A tyrosine, set on a strand among long loops, was the most distinctive residue of the site on this target, a peptidase M15C domain-containing protein from Actinomycetes. All structures and binding outcomes described here were computed predictions, and none came from an experiment.

Target sequence, possibly a single domain of the protein: MPPPPSVATVTAAELGTTWRPDCPLGPERLRRVDLNHLGFDGRTHRGAVVVHEELVPQVIEIFEHLYRMGYPIAKMRTVDAYPGADDELSMRDNNTSAFNCRGIPGSKSWSYHAYGRAIDLNPLVNPYIGRSGVVEPANAGPYADRNRIDPGMLHAGDPAVLAFTDRGWEWGGGWRTPKDYQHFEQP

Starting minibinder, 68 residues: QELRFLPGFTKRNLRDVERKYGDEDDPDAFVAKLSADYPSPEALAFLREAYLRVFLGDDSDEVLAEFR

Predicted complex (target, then binder):
């Protein structure tokens, strides 16, 4: 039997380049959650996300539901695994991720990822599409065609989308513009 | 040139701005939304220009090079 979910505290050192002293949260407000997920290879893998401590029960419920329904996740590595916590490198690798401290120094506004309150799911096959038509990550051009039905692609009404939205999360694929098909946030 | 008045600002940060504020068709309304979160007049002027040139259809390599 696969191991149960596990939860741990994190230090600034463990967060690495995903965290800076000027971030809106201290590491004490974050938790690492280790979870089972189905891979694109049809096998069980162990991955991890870092999220706000308040969201831990919901995140466990969501990812256990995704696993039981057989929704495939390519990778689930904390973003510090990528040089400089570079979001483009994470997305190009189709890495499902959560916490990464992103914002403009001195700004009063931060990404929900910087609060541990957002998750990007299979970002290569679920790209960001800006108002201008720009597609991110850079290698996701083929997946801008949302009529495709490839493993891990998210469409309105999908059980994988409902796993989040039934628990109050907002899905970026439902926005008028930009379309952010990977993005789920719990304000 | 890099944006020296906003050190560490990257193209990805601009997309985070678009993600949060970009569902707005009127550039003056867009700037009004930003002003609560970006008190620097230089940052606001830059983001207004980025909105007009990048988000509303002037997505040239020259404009995007300013965000490196």

The starting design had no reliably predicted position on the target. Its first variant put arginine in place of Lys20, asparagine in place of Asp37 and proline in place of Phe55, and was computed to be unfavorable. No dependable contacts explained this, although proline, lacking a backbone amide hydrogen, may have disturbed helix 3.

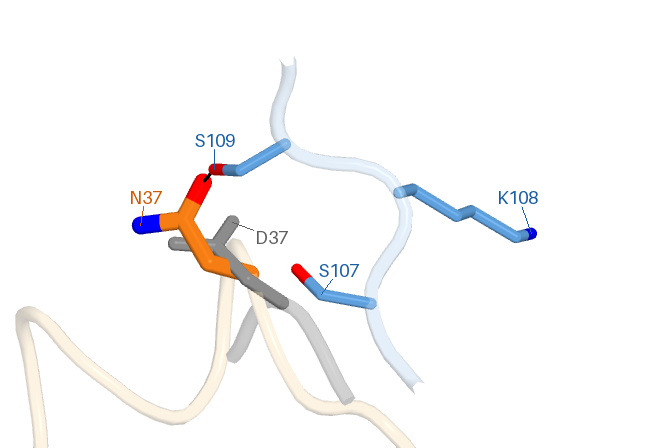
Asparagine in place of Asp37 with target Ser107, Lys108 and Ser109, showing the old side chain in gray, the new one in orange and target residues in blue. These views use one predicted model apiece and draw its polar contacts as dashes; the text goes by what most predictions agree on, which may be fewer bonds.

Aspartate in place of Glu18, alanine in place of Asp23 and glycine in place of Asp37 were together predicted to be harmful to the starting design. One acid was shortened and two were removed, and the binder's placement stayed uncertain.

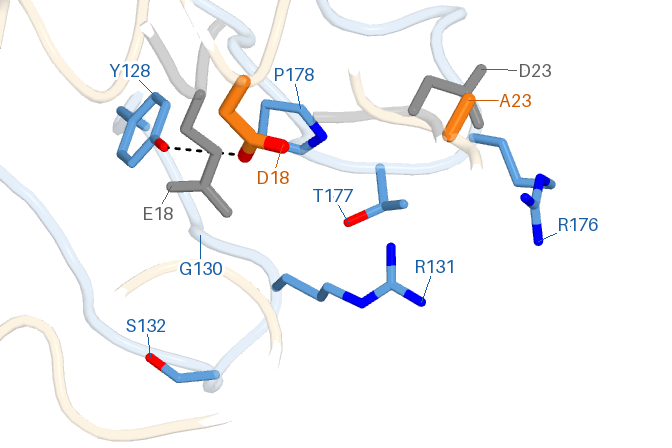
Aspartate in place of Glu18 and alanine in place of Asp23, with target Tyr128, Arg131, Arg176 and Thr177.

A variant confined to helix 1, with asparagine in place of Asp16, glutamine in place of Glu18 and arginine in place of Lys20, was computed to be unfavorable. The amides kept the acids' shapes without their charges, but no trustworthy interface emerged.

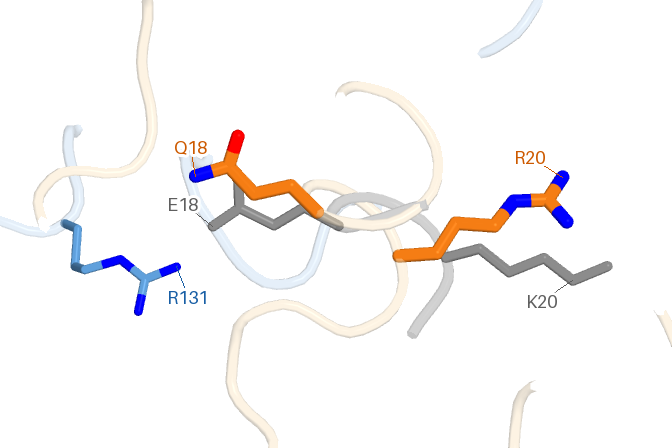
Glutamine in place of Glu18 and arginine in place of Lys20, with target Arg131 and the old binder overlaid on the new pose.

Serine in place of Gly22, leucine in place of Glu24 and glutamate in place of Asp37 were predicted to be harmful. The loop after helix 1 gave up a flexible residue and a charge, and the docking remained unresolved.

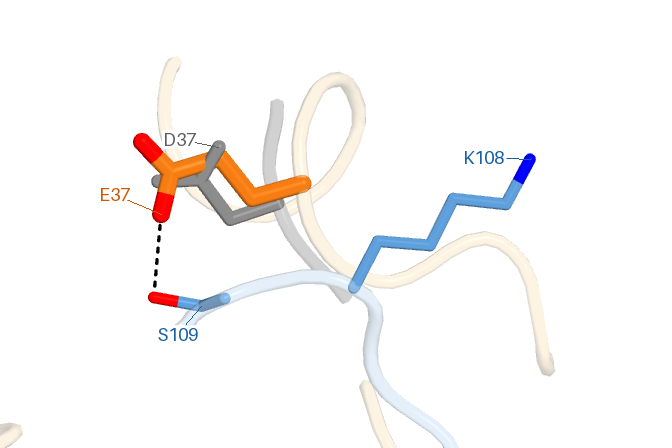
Glutamate in place of Asp37, with target Lys108 and Ser109.

Combining glutamate in place of Val17, valine in place of Gly22 and arginine in place of Asp37 was computed to be unfavorable. Helix 1 lost a hydrophobic side chain, but the model was too uncertain to identify a cause.

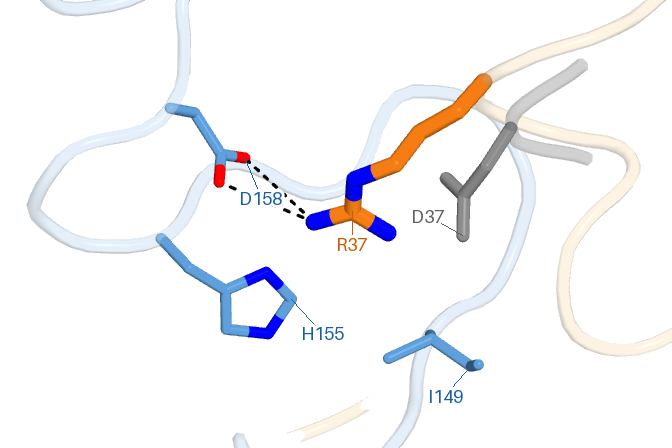
Arginine in place of Asp37, with target Ile149, His155 and Asp158 and the old binder overlaid on the new pose.

Isoleucine in place of Arg15, aspartate in place of Arg19 and tyrosine in place of Ala36 were predicted to be harmful. Adding nonpolar surface while making helix 1 more acidic did not settle the binder on a site.

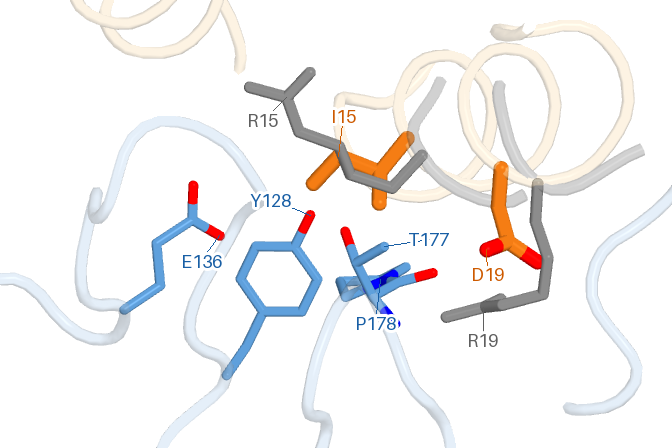
Aspartate in place of Arg19 and isoleucine in place of Arg15, with target Tyr128 and Glu136 and the old binder overlaid on the new pose.

The next variant carried glutamate in place of Lys20, serine in place of Gly22 and alanine in place of Asp37, and was computed to be unfavorable. It reversed a charge on helix 1 and removed one from helix 2, again without a credible binding mode.

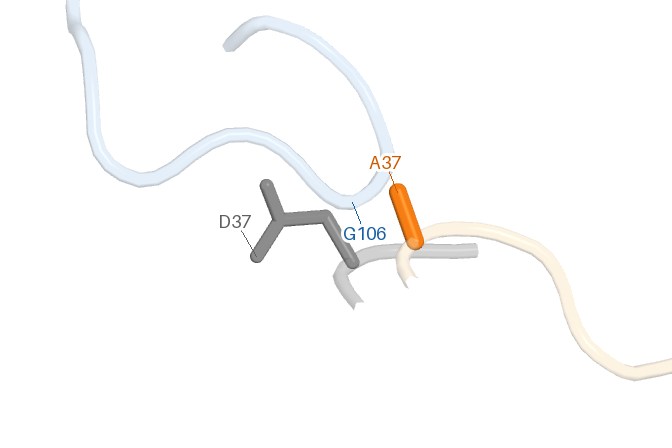
Alanine in place of Asp37, with target Gly106 and the old binder overlaid on the new pose.

Serine in place of Asp23, tried alone, was predicted to be harmful. This suggested a preference for the acid in that loop, though no target partner could be assigned to either residue.

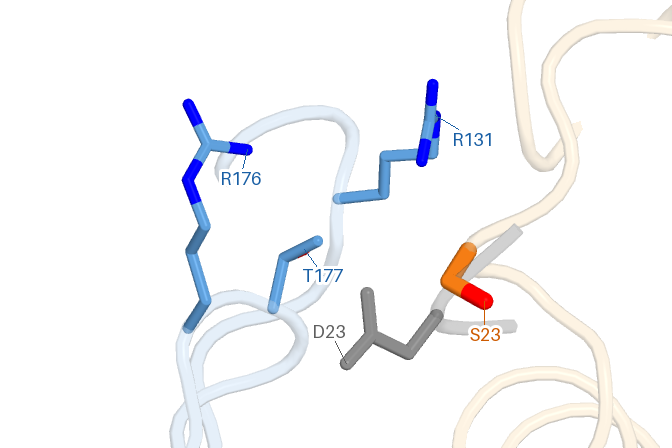
Serine in place of Asp23, with target Arg131, Arg176 and Thr177.

Alanine in place of Asp25, lysine in place of Asp37 and asparagine in place of Asp59 were computed to be unfavorable. The binder became considerably less negative, and its position was still in doubt.

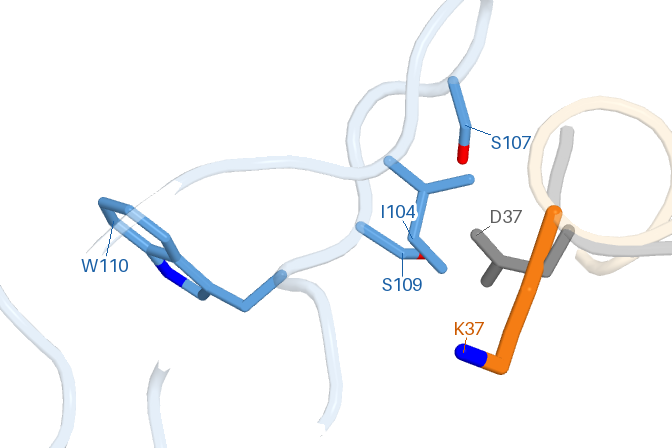
Lysine in place of Asp37, with target Ile104, Ser109 and Trp110 and the old binder overlaid on the new pose.

A set of loop mutations, asparagine in place of Asp23, arginine in place of Asp25 and tyrosine in place of Asp59, was predicted to be harmful. Losing acids may again have mattered, but there were no reliable contacts to confirm it.

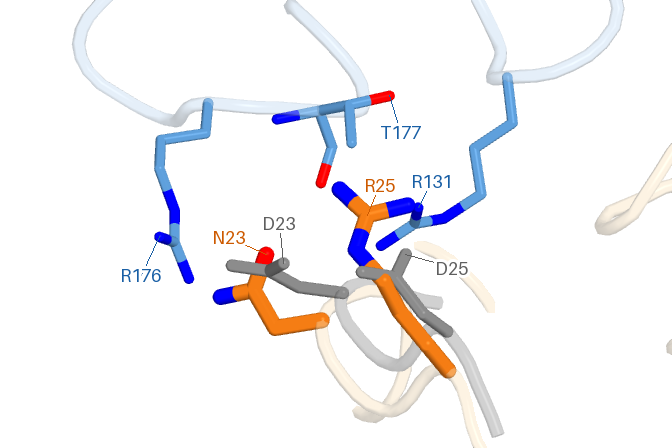
Asparagine in place of Asp23 and arginine in place of Asp25, with target Arg131, Arg176 and Thr177.

Glutamine in place of Asn13, lysine in place of Tyr21 and asparagine in place of Val54 were computed to be unfavorable. Helices 1 and 3 lost nonpolar surface and no convincing complex formed, so the starting sequence remained the best design so far.

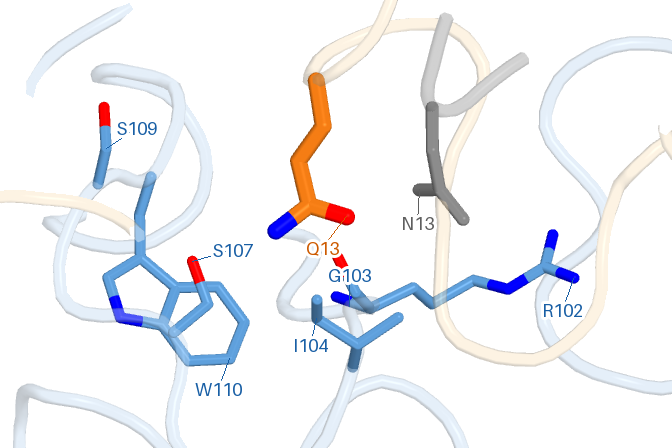
Glutamine in place of Asn13, with target Arg102, Ile104 and Trp110.

Phenylalanine in place of Arg15, phenylalanine in place of Tyr38 and threonine in place of Pro39 were computed to be strongly favorable. The previously unplaced binder now had a well-defined position. Its Phe15, on helix 1, lay against target Tyr128, Val134 and Glu136, while its loop residue Phe38 rested on target Ile104, Gly106 and Ser107. Thr39 had no consistent partner. The two rings plausibly anchored the binder by covering nonpolar surface on separate parts of the site, though no mutation was tested alone. All three were carried forward.

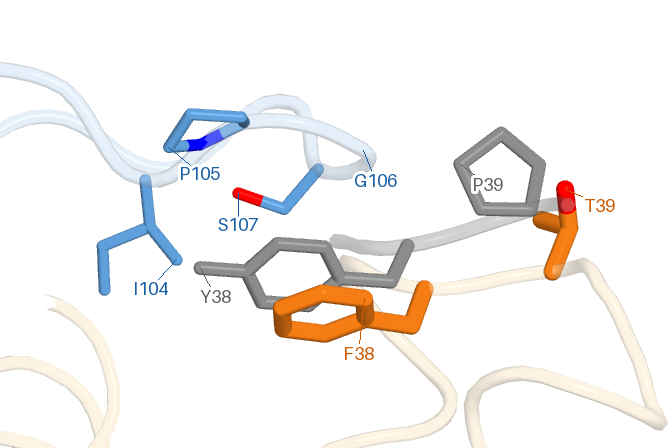
Phenylalanine in place of Tyr38 and threonine in place of Pro39, with target Ile104, Pro105, Gly106 and Ser107.

On that background, tryptophan in place of Phe9, alanine in place of Arg12 and aspartate in place of Asn13 were predicted to be helpful. The larger ring at loop position 9 kept the contact with target Ile104 and Pro105, and position 13 stayed against target Pro105. On helix 1, Arg12 had touched target Asp87 and formed a salt bridge with target Glu136, but had also sat near the like charge of target Arg102. Ala12 instead made a backbone hydrogen bond to that arginine. Elsewhere, binder Ser60 gained a hydrogen bond to target Ser132, and binder Leu64 met target Val134. Relief of repulsion may have outweighed the lost salt bridge, but the mutations' effects could not be separated. This became the best design so far.

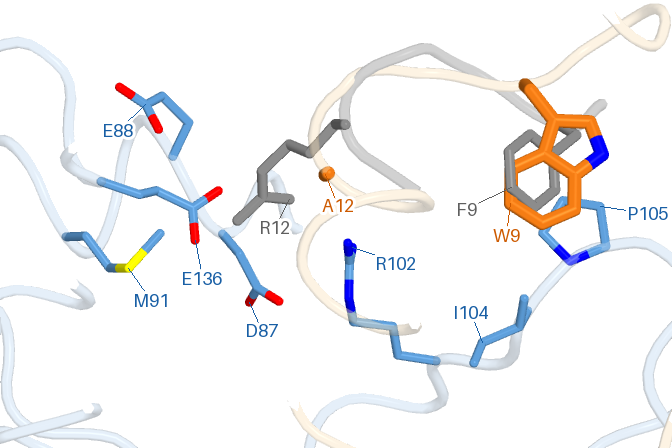
Alanine in place of Arg12 and tryptophan in place of Phe9, with target Asp87, Arg102, Ile104, Pro105 and Glu136.

Valine in place of Glu18 was predicted to be very harmful. From helix 1, the glutamate had hydrogen-bonded to target Tyr128 and the backbone of target Arg131, while fitting against target Tyr128, Gly130 and Pro178. With valine, the binder could no longer be placed reliably. A short, branched, nonpolar side chain cannot make those bonds, which probably explained the loss.

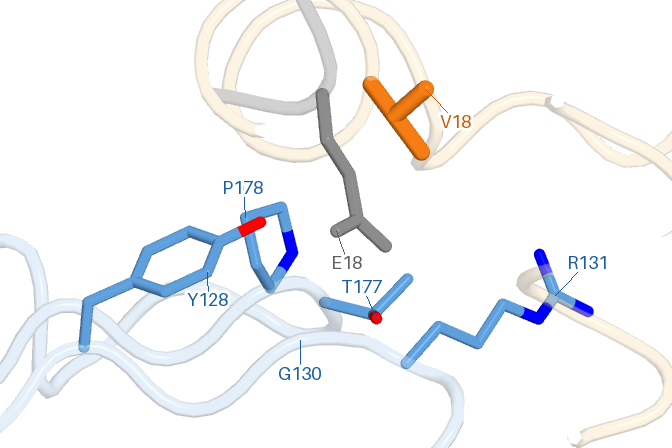
Valine in place of Glu18, overlaid on the earlier design's pose, with target Tyr128, Gly130, Arg131 and Pro178.

Putting tyrosine in place of Gly22 was computed to be highly unfavorable. The glycine had only grazed target Arg131 and Thr177, yet the variant lost its defined binding mode. Such light contacts explained little; the loop may have needed glycine's backbone freedom or lacked room for a ring.

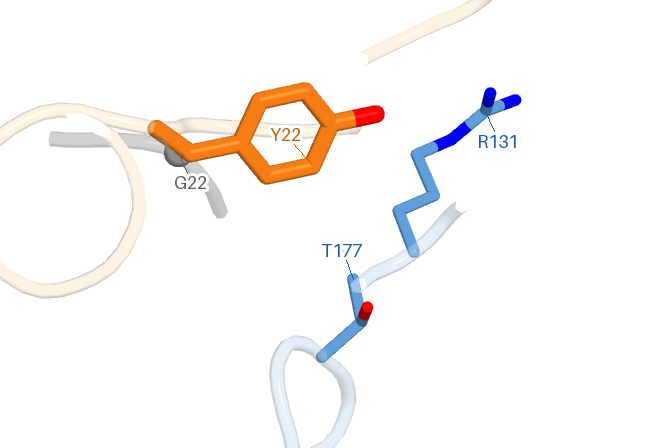
Tyrosine in place of Gly22, with target Arg131 and Thr177.

Serine in place of Asp13 was predicted to be harmful. Both side chains lay against target Pro105, but the backbone hydrogen bond from binder Ala12 to target Arg102 disappeared. A negative charge may have better suited the neighborhood of that arginine, and the aspartate was kept.

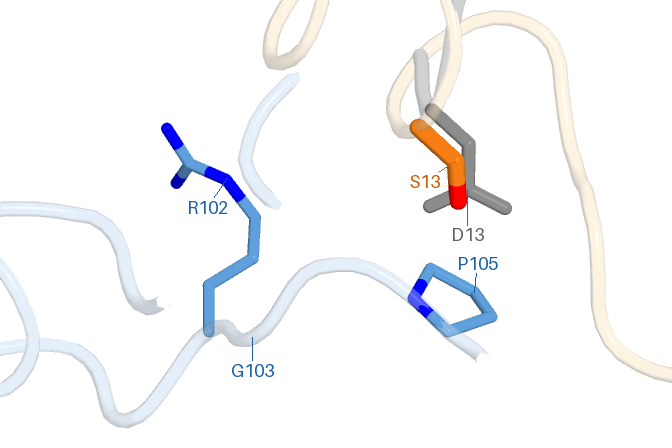
Serine in place of Asp13, with target Arg102, Gly103 and Pro105.

A variant with leucine in place of Tyr21, glutamate in place of Thr39 and alanine in place of Gly57 was computed to be strongly unfavorable. Tyr21, on helix 1, had brushed target Ile104, Ser107 and Ser109, whereas leucine made no lasting contact. Glu39 turned a glancing contact with target Lys108 into packing and a salt bridge, and loop position 57 still only skimmed target Ser132. Binder Asp37 also gained a hydrogen bond to target Ser109. The contacts therefore did not account for so large a setback, which may have come from losing the ring or the flexible glycine. None of these mutations was retained.

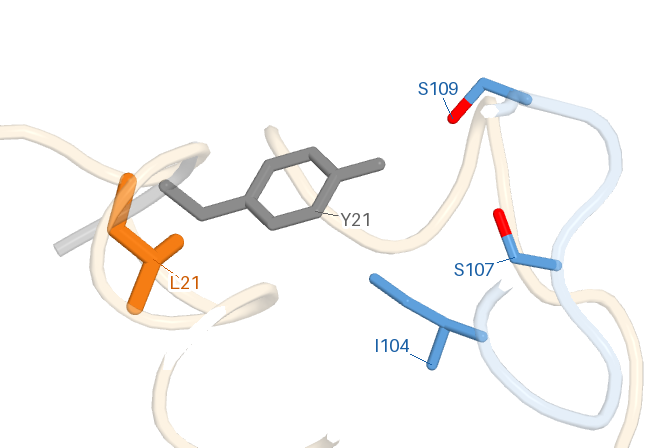
Leucine in place of Tyr21, with target Ile104, Ser107 and Ser109.

Isoleucine in place of Ala50 was predicted to be helpful. Neither residue at this helix 3 position kept up any contact with the target. The hydrogen bonds from binder Ala12 to target Arg102 and from binder Ser60 to target Ser132 were lost, so neither appeared essential. The interface offered no explanation for the gain, though the larger side chain may have improved the binder's internal packing. The mutation was kept.

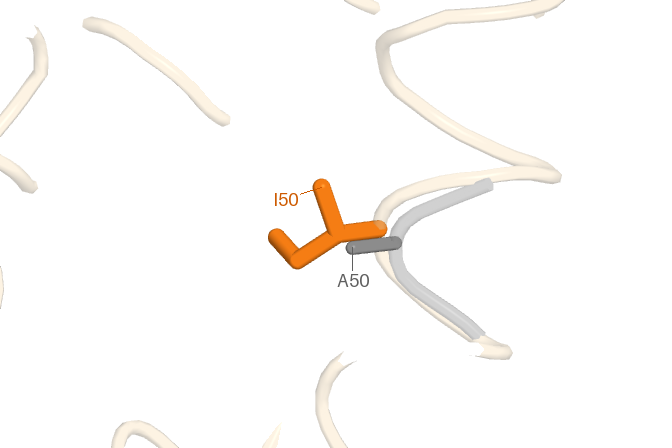
Isoleucine in place of Ala50, with no target residue near enough to be drawn.

That variant was the best overall and was computed to be far more favorable than the start, with a confidently modelled interface. It carried the new residues Trp9, Ala12, Asp13, Phe15, Phe38, Thr39 and Ile50.

Final sequence: QELRFLPGWTKADLFDVERKYGDEDDPDAFVAKLSADFTSPEALAFLREIYLRVFLGDDSDEVLAEFR

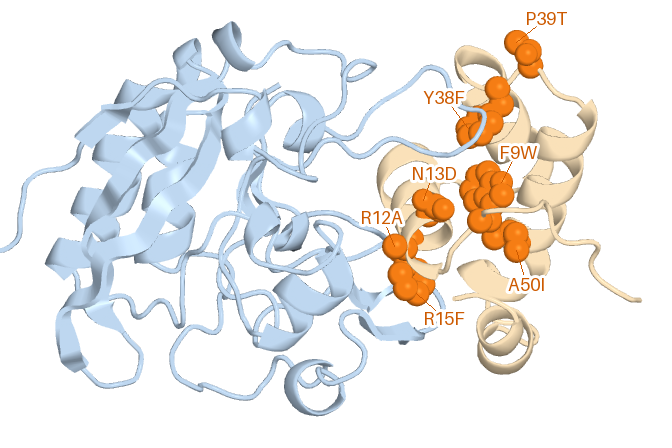
The whole final complex, with the target in pale blue, the binder in pale orange and side chains that differ from the start as orange spheres.

The predictions favored a binder that covered two patches with aromatic and other hydrophobic side chains. Binder Trp9, Val17 and Phe38 gathered on the target loop around Ile104. On the target's strands, binder Phe15 covered Tyr128 and Val134, and binder Leu64 joined it at the valine.

Around these patches, the models favored complementary polar groups. The best supported was binder Glu18, with the reach to hydrogen-bond to target Tyr128 and the Arg131 backbone. Other acids faced the target's arginines: binder Asp16 paired with target Arg102, binder Asp23 with target Arg176, and binder Asp25 with target Arg131 and Arg176. Binder Arg19 bridged to target Glu136 and Asp180, despite lying near target Arg102. Binder Lys20 and Tyr21 hydrogen-bonded to target Ser109, while backbone bonds tied binder Asp37 to target Lys108, and binder Val54 and Phe55 to target Ser132.

The predictions also favored aspartate at binder position 13, glycine at 22 and isoleucine at 50, with weaker evidence for a small neutral residue instead of arginine at 12. They argued against a short nonpolar residue at 18, a bulky ring at 22 and removing acids from the loop after helix 1. They also cautioned against judging a design by added contacts alone, since a variant that gained a salt bridge still fared far worse.